# Shaping a nanobody against a DUF4174 protein

The target is a DUF4174 domain-containing protein from Mucilaginibacter, possibly just one domain of it. The site spans helices, a strand and neighbouring loops.

Target sequence: MLKHLIVGMLVIGTYTQHTTKRTLLLFADKSSQNALKHQQQLLQADNAGLLQRDVDIKICDPKGATGKSNHVSSGFTVILIGKDKGEKLRSHQPVTSQKLFGVIDAMPMRKEEMAHTDLEE

Starting nanobody (VHH): QVQLVESGGGLVQPGGSLRLSCAASGSTSSLRRMGWYRQAPGEQRESVASMYSSGVEYYADSVKGRFTISRDNAKNTVALQMNSLKPEDTAVYYCHAAGPRRGRLVQYWGQGTQVTVSS

The two are predicted to dock like this:
């Protein structure tokens, strides 16, 4: 319908110019380096799935500005931030890629992304 | 549409050093990871080192401490400094870049550059 097409065109234009990505924040201090290493190994094993889902990884000091903004002060914490800038997952233990992908794949925006992928294959 | 151009391969003696460079051109804003793979004759291609756009680095265990990946300024260039080279490092080295497009993974490969470690 015309409203859908006009909104779709504006959303498509805005969407194609929108560079927001999902962000996985990994907080670790000196006492939690083993948890960080474990988390990085899990993520590297499923790197293709992370890239497909537009996930960027950042390693952060809990005592820095990002830690303060996310209410993290020490130890190991992993936080998933969605494209709407909302917190979607928080854990003080390494998370599996299966859990992470399950959270992302349930999001409405992710479902819309997948609705467009097979048109060119 | 991204093109990757490698340089820096060659012949070197064991214990020597080489620096590989890869420049990306085209629609590079969607790239999320760049790095290096290698393939020796009769072997499968294996990941050597990679860097995410955030600066996070990954290395294969066999090269940790000897190889360093870096981003060379704002020119969408990634480099691999290879020190203490061994005959086992002999392979064709490929620049690789990847990112999402419409919810799927898109990957690009360079043509490869030969690295030979031999006396």
């Amino acid at each position: 319908m015309l409203k859908h097409l006009i909104v779709g065109m504006l959303v498509i234009g805005t969407y194609t110019q929108h560079t927001t990505k999902r962000t996985l924040l990994l907080f670790a201090d000196k006492s939690s380096q083993n948890a960080l290493k474990h988390q990085q190994q899990l993520l590297q094993a499923d790197n293709a799935g992370l890239l497909q889902r537009d996930v960027d990884i950042k390693i952060c000091d809990p005592k820095g500005a990002t830690g303060k903004s996310n209410h993290v002060s020490s130890g190991f914490t992993v936080i998933l931030i969605g494209k709407d800038k909302g917190e979607k997952l928080r854990s003080h233990q390494p998370v599996t890629s299966q859990k992470l992908f399950g959270v992302i794949d349930a999001m409405p925006m992710r479902k819309e992304e997948m609705a467009h992928t097979d048109l060119e294959e | 549409q991204v093109q990757l151009v490698e340089s820096g391969g060659g012949l070197v003696q064991p214990g020597g050093s080489l620096r590989l460079s890869c420049a990306a051109s085209g629609s590079t804003s969607s790239l999320r990871r760049m790095g290096w793979y290698r393939q020796a004759p009769g072997e499968q291609r294996e990941s050597v080192a990679s860097m995410y756009s955030s600066g996070v680095e990954y290395y294969a265990d066999s090269v940790k401490g000897r190889f360093t990946i870096s981003r060379d300024n704002a020119k969408n260039t990634v480099a691999l400094q290879m020190n203490s080279l061994k005959p086992e490092d002999t392979a064709v080295y490929y620049c690789h870049a990847a990112g999402p497009r419409r919810g799927r993974l898109v990957q690009y490969w360079g043509q490869g550059t030969q690295v030979t470690v031999s006396s």

Numbering runs sequentially along each chain, without an antibody scheme. All structures here are computed, and every binding outcome is a prediction drawn from them, not a measurement.

## 1. R33Y/Y52R

Problem: Can we order R33Y/Y52R without worrying about losing binding?

Solution: No, predicted binding drops. In the starting binder, Arg33 (CDR1) rests on target Asn47 and Leu51, while Tyr52 (CDR2) hydrogen-bonds to Asn47 and touches Ile57. The mutant cannot be placed reliably, and neither mutation can be blamed individually.

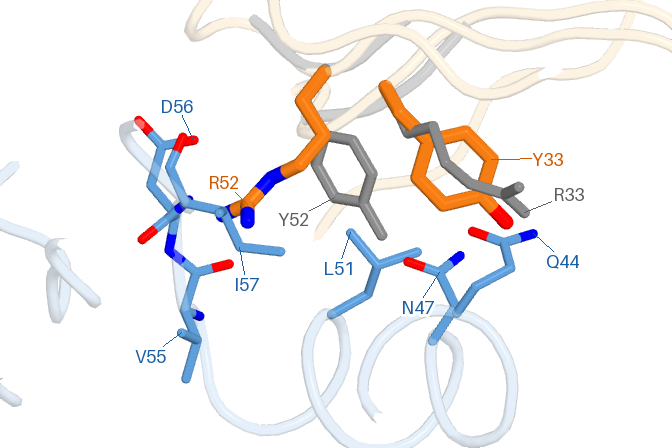
R33Y/Y52R overlaid on the earlier pose near Asn47, Leu51 and Ile57, with old side chains gray, new ones orange and target residues blue. These views use one predicted model apiece and draw its polar contacts as dashes; the discussion ignores those that don't recur across predictions.

## 2. R33T

Problem: Would R33T be worth keeping?

Solution: No, modelled binding declines, and the pose becomes uncertain. Threonine may be too short to cover target Asn47 and Leu51 as arginine does.

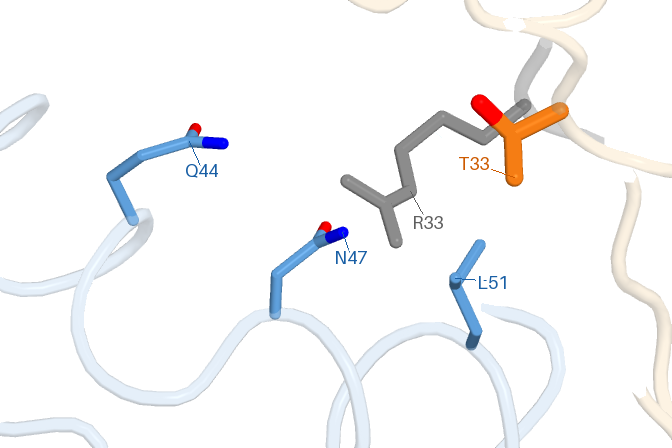
R33T beside target Asn47 and Leu51.

## 3. S53E

Problem: Does S53E impair binding?

Solution: No, it improves predicted binding and is carried forward. Ser53 in CDR2 only grazes target Lys21 and Asp56. Glutamate forms a salt bridge with Lys21 but also approaches the like-charged Asp56, so charge alone may not explain the gain.

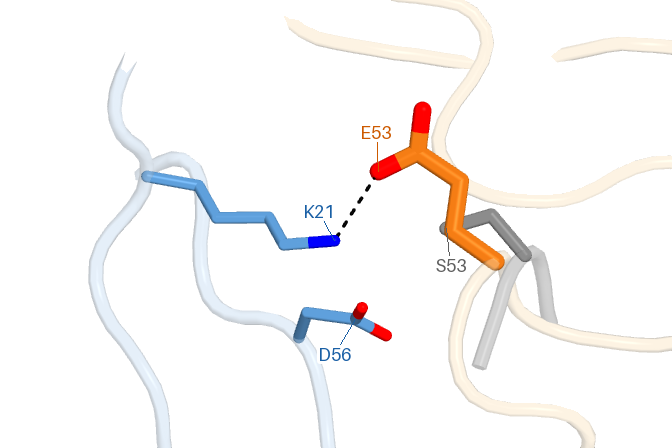
S53E with target Lys21 and Asp56.

## 4. P100V

Problem: After P100V, does the binder hold the target more or less avidly?

Solution: Less avidly, the model suggests. Valine keeps this CDR3 position's contact with target Asp54 and adds Gln52, but binder Leu105 loses target Ala48. Proline's rigidity may help position the loop.

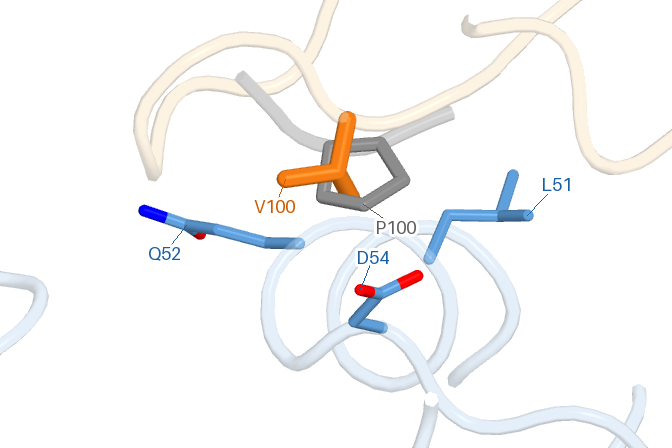
P100V near target Gln52 and Asp54.

## 5. Y52A/V56D

Problem: How does Y52A/V56D compare with the best design so far?

Solution: It is predicted to bind far worse, with no dependable pose. Alanine removes the ring that meets target Asn47 and Ile57, while aspartate puts charge where binder Val56 lies against hydrophobic Ile57 and Ile59. Either could be costly.

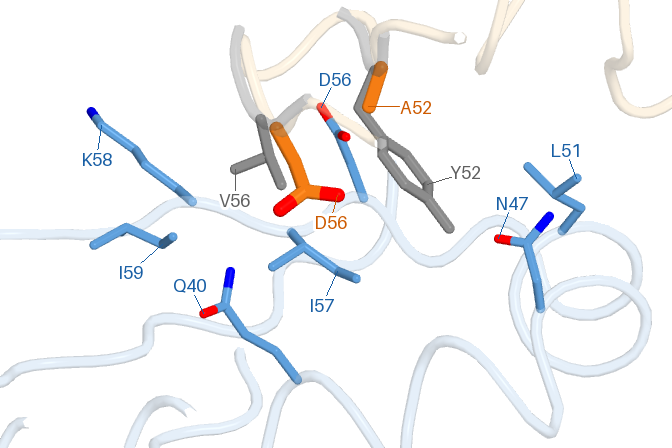
Y52A/V56D overlaid on the earlier pose near target Asn47, Ile57 and Ile59.

## 6. Y52I

Problem: What is the binding outcome of Y52I?

Solution: Predicted binding is impaired, and placement is uncertain. Isoleucine is hydrophobic but cannot reproduce tyrosine's hydrogen bond to target Asn47, suggesting that the hydroxyl, the ring or both matter.

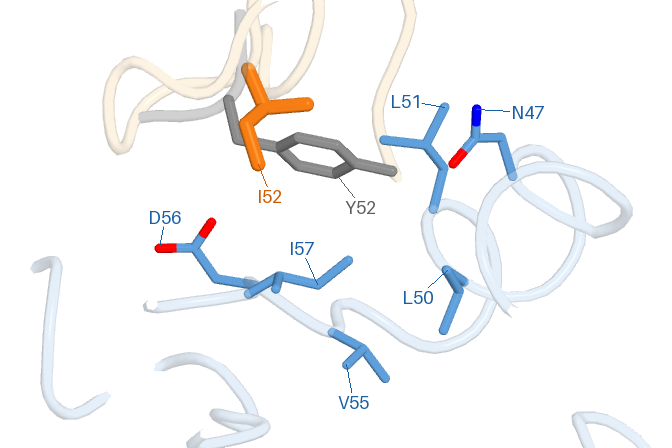
Y52I near target Asn47 and Ile57.

## 7. S54R

Problem: Is S54R a safe order as far as binding goes?

Solution: No, computed binding falls sharply, leaving no reliable pose. Binder Ser54 hydrogen-bonds to target Asp56 and the Ile57 backbone, and touches Lys58. Arginine probably crowds this close approach to the strand.

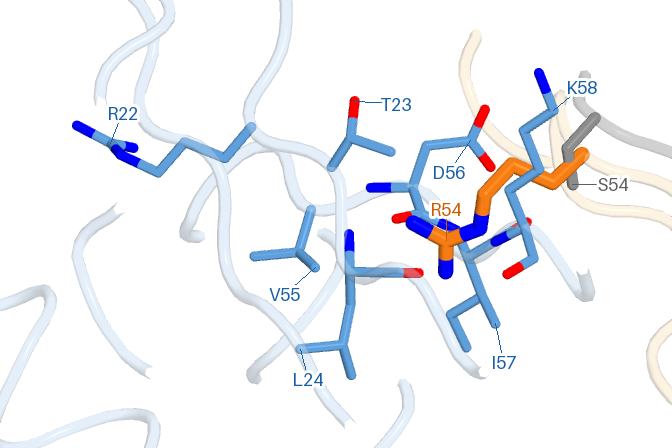
S54R overlaid on the earlier pose beside target Asp56, Ile57 and Lys58.

## 8. E53W

Problem: Would adopting E53W pay off?

Solution: Not especially; predicted binding barely changes, so Glu53 stays. Tryptophan only brushes target Asp56, giving up both the Lys21 salt bridge and the like-charge pairing, while binder Arg33 gains a hydrogen bond to Asn47. The bridge appears dispensable.

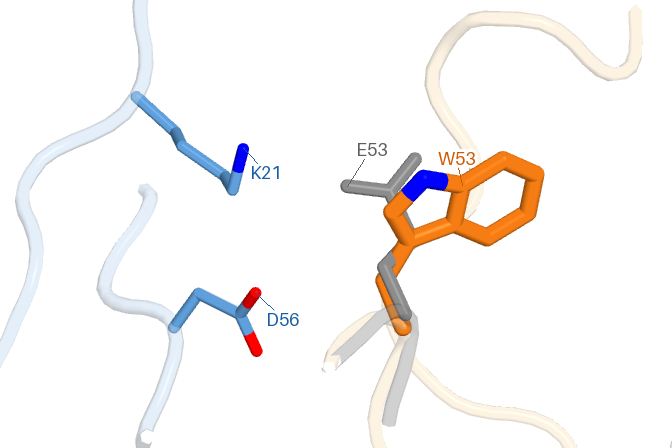
E53W with target Lys21 and Asp56.

## 9. V56I

Problem: Does V56I weaken binding?

Solution: Yes, in the prediction. Isoleucine still meets target Ile57 and Ile59, but binder Tyr52 loses Ile57 and Ser54 loses its backbone hydrogen bond to Asp56. The added bulk may nudge CDR2 off the strand.

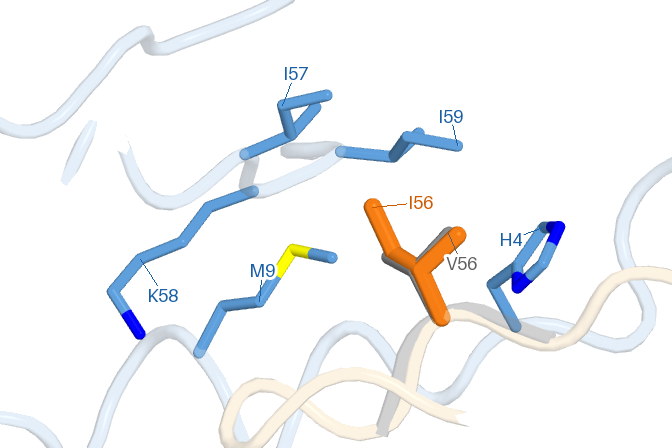
V56I near target Ile57 and Ile59, with the old binder overlaid on the new pose.

## 10. R32T

Problem: Does R32T make binding more or less avid?

Solution: Much less avid, by prediction, and the pose is unresolved. Arg32 in CDR1 leans on target Lys21 and forms a salt bridge with Asp54. Threonine lacks the reach and charge that this seems to require.

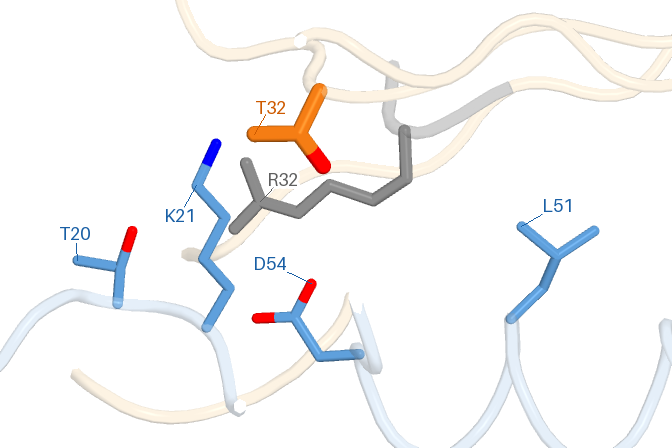
R32T near target Lys21 and Asp54.

## 11. R33Y

Problem: How does R33Y fare against the best design so far?

Solution: It is predicted to bind better and is kept alongside S53E. Tyrosine retains the packing on target Asn47 and Leu51 and hydrogen-bonds to Asn47. Binder Tyr52 now packs against both, and Glu53 gains a backbone hydrogen bond to Asp56, although Ser54 loses its bond to Ile57. This points to Y52R as the first mutant's trouble, though that mutant also lacked Glu53.

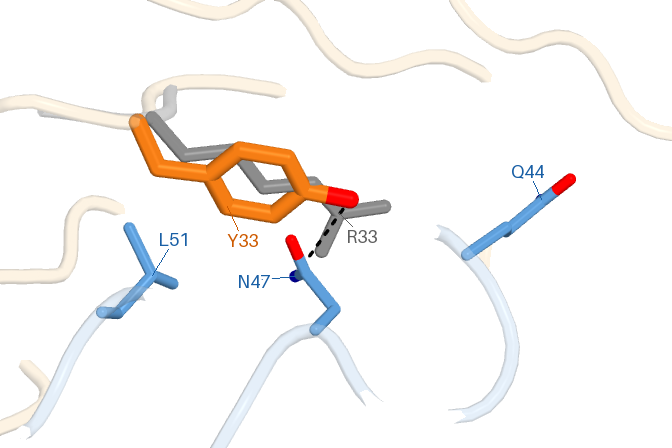
R33Y beside target Asn47 and Leu51.

## 12. R101L

Problem: How would you characterise binding after R101L?

Solution: It is essentially unchanged in the model, and Arg101 stays. Neither side chain at this CDR3 position keeps a lasting hold on the target.

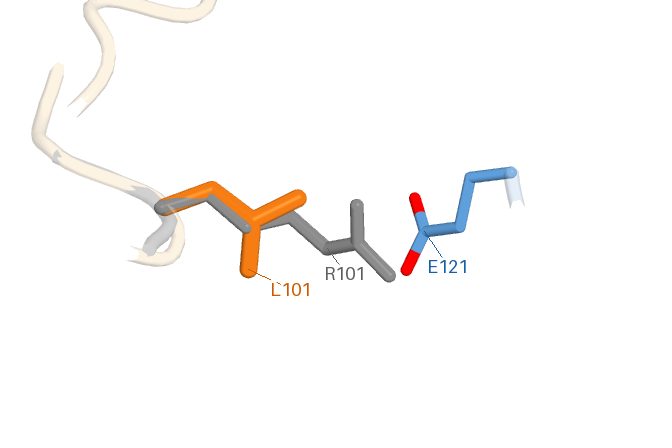
R101L with target Glu121.

## 13. Y33M/Q107E

Problem: Can we order Y33M/Q107E without risking binding?

Solution: Yes, binding is expected to improve, and both mutations are kept. Methionine covers target Asn47 and Leu51 without tyrosine's hydrogen bond, so packing seems sufficient here. Binder position 107 in CDR3 has no persistent contact before or after, but the credit cannot be divided.

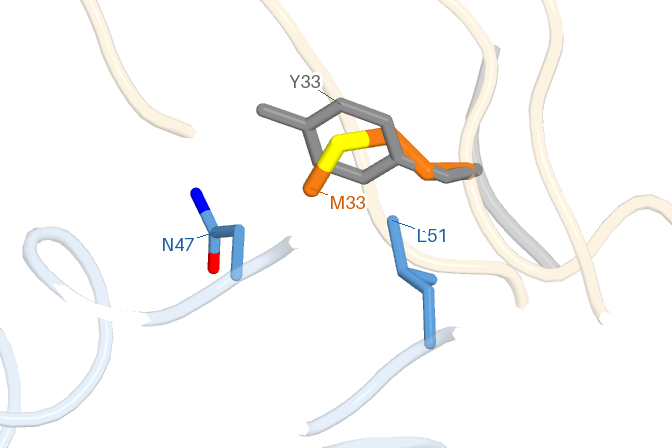
Y33M against target Asn47 and Leu51.

## 14. G55Y/V56I

Problem: Is G55Y/V56I worth adopting?

Solution: No, predicted binding declines steeply, with no trustworthy pose. Binder Gly55 just skims target Ile57, and Val56 sits on Ile57 and Ile59. Enlarging both may overcrowd CDR2, although V56I is already unfavourable alone.

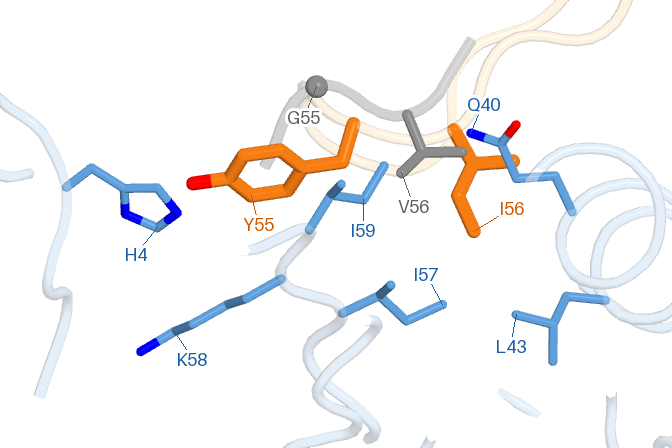
G55Y/V56I near target Ile57 and Ile59.

## 15. Y58I/P100I

Problem: Does Y58I/P100I harm binding?

Solution: Yes, severely in the model, which cannot settle on a pose. The binder gives up the Tyr58 ring (CDR2) on target Gln44 and the rigid Pro100 on Asp54. Their separate costs are unknown.

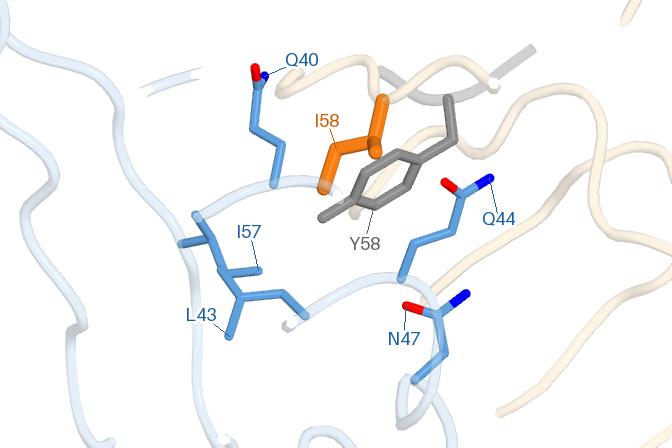
Y58I near target Gln40, Leu43 and Gln44.

## 16. Y58L/L105H

Problem: With Y58L/L105H, is the target held more or less avidly?

Solution: Far less avidly, the prediction says. Leu58 adds target Gln40 and Leu43 to its Gln44 contact. His105 in CDR3 keeps Leu51 and Gln52 and hydrogen-bonds to the Leu51 backbone, but loses Ala48. The binder shifts, gaining hydrogen bonds elsewhere while Met33 and Tyr52 stop packing on target Asn47. The new contacts apparently cannot replace the original fit.

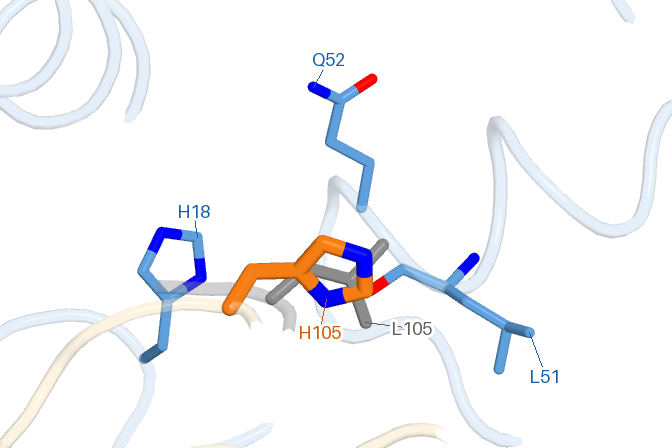
L105H near target Leu51 and Gln52, with the old binder overlaid on the new pose.

## 17. R32D

Problem: How does R32D compare with the best design so far?

Solution: Its computed binding is far worse. Aspartate forms a salt bridge with target Lys21, but faces Asp54 with like charge where arginine paired with it. Binder Glu53 and Ser54 also lose their backbone hydrogen bonds to Asp56, though Ser54 regains Ile57. As with threonine, losing the Asp54 bridge is the likely cost.

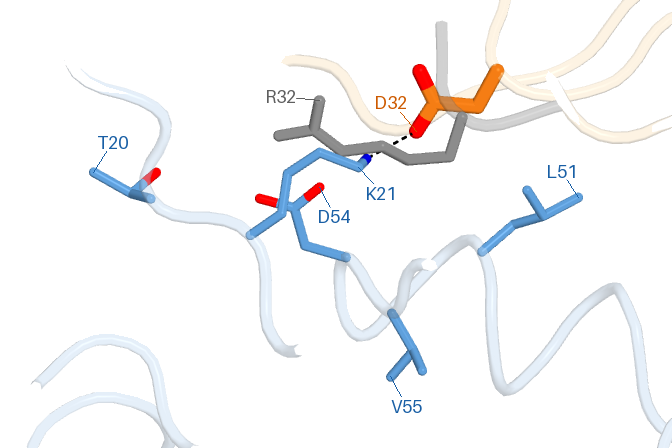
R32D with target Lys21 and Asp54.

## 18. S54D/Y58L

Problem: What binding outcome follows S54D/Y58L?

Solution: Predicted binding is greatly impaired, with no credible pose. Binder Ser54 hydrogen-bonds to target Asp56, which an aspartate could repel, and leucine removes the ring resting on Gln44. The two effects cannot be separated.

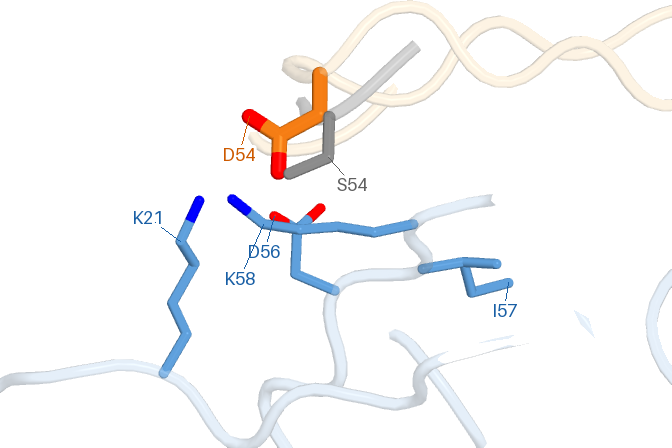
S54D beside target Asp56 and Lys58.

## What this target wants

The best design overall carries R33M/S53E/Q107E. Its modelled interface is confident, and it is predicted to bind far better than the start.

Final sequence: QVQLVESGGGLVQPGGSLRLSCAASGSTSSLRMMGWYRQAPGEQRESVASMYESGVEYYADSVKGRFTISRDNAKNTVALQMNSLKPEDTAVYYCHAAGPRRGRLVEYWGQGTQVTVSS

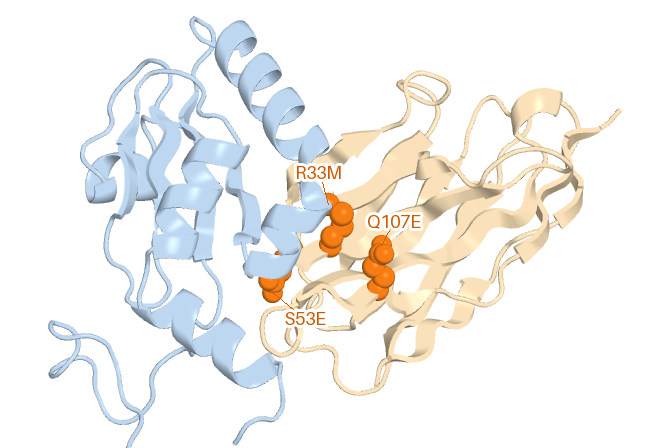
The final complex, with the target pale blue, the binder pale orange and side chains changed from the start as orange spheres.

In CDR1, the predictions favor Arg32 paired with target Asp54, and a sizeable uncharged side chain, methionine or tyrosine, at binder position 33 over target Asn47 and Leu51. Short replacements fare poorly at both positions.

In CDR2, they favor Tyr52 reaching target Asn47, Leu51 and Ile57, a small polar Ser54 against the strand, and a compact Val56 on Ile57 and Ile59. Binder position 53 accepts glutamate or tryptophan. Gly55 and Tyr58 are safest left alone, although they change only in double mutants.

In CDR3, they favor Pro100 against target Asp54 and, less certainly, Leu105 on Ala48, Leu51 and Gln52. Binder Gly103 and Arg104, which meet target Arg110 and Thr117, remain untested.

Above all, the predictions argue against added bulk or charge at binder positions 54 and 56, and against trading the Arg32 salt bridge or the packing around target Asn47 for new contacts elsewhere.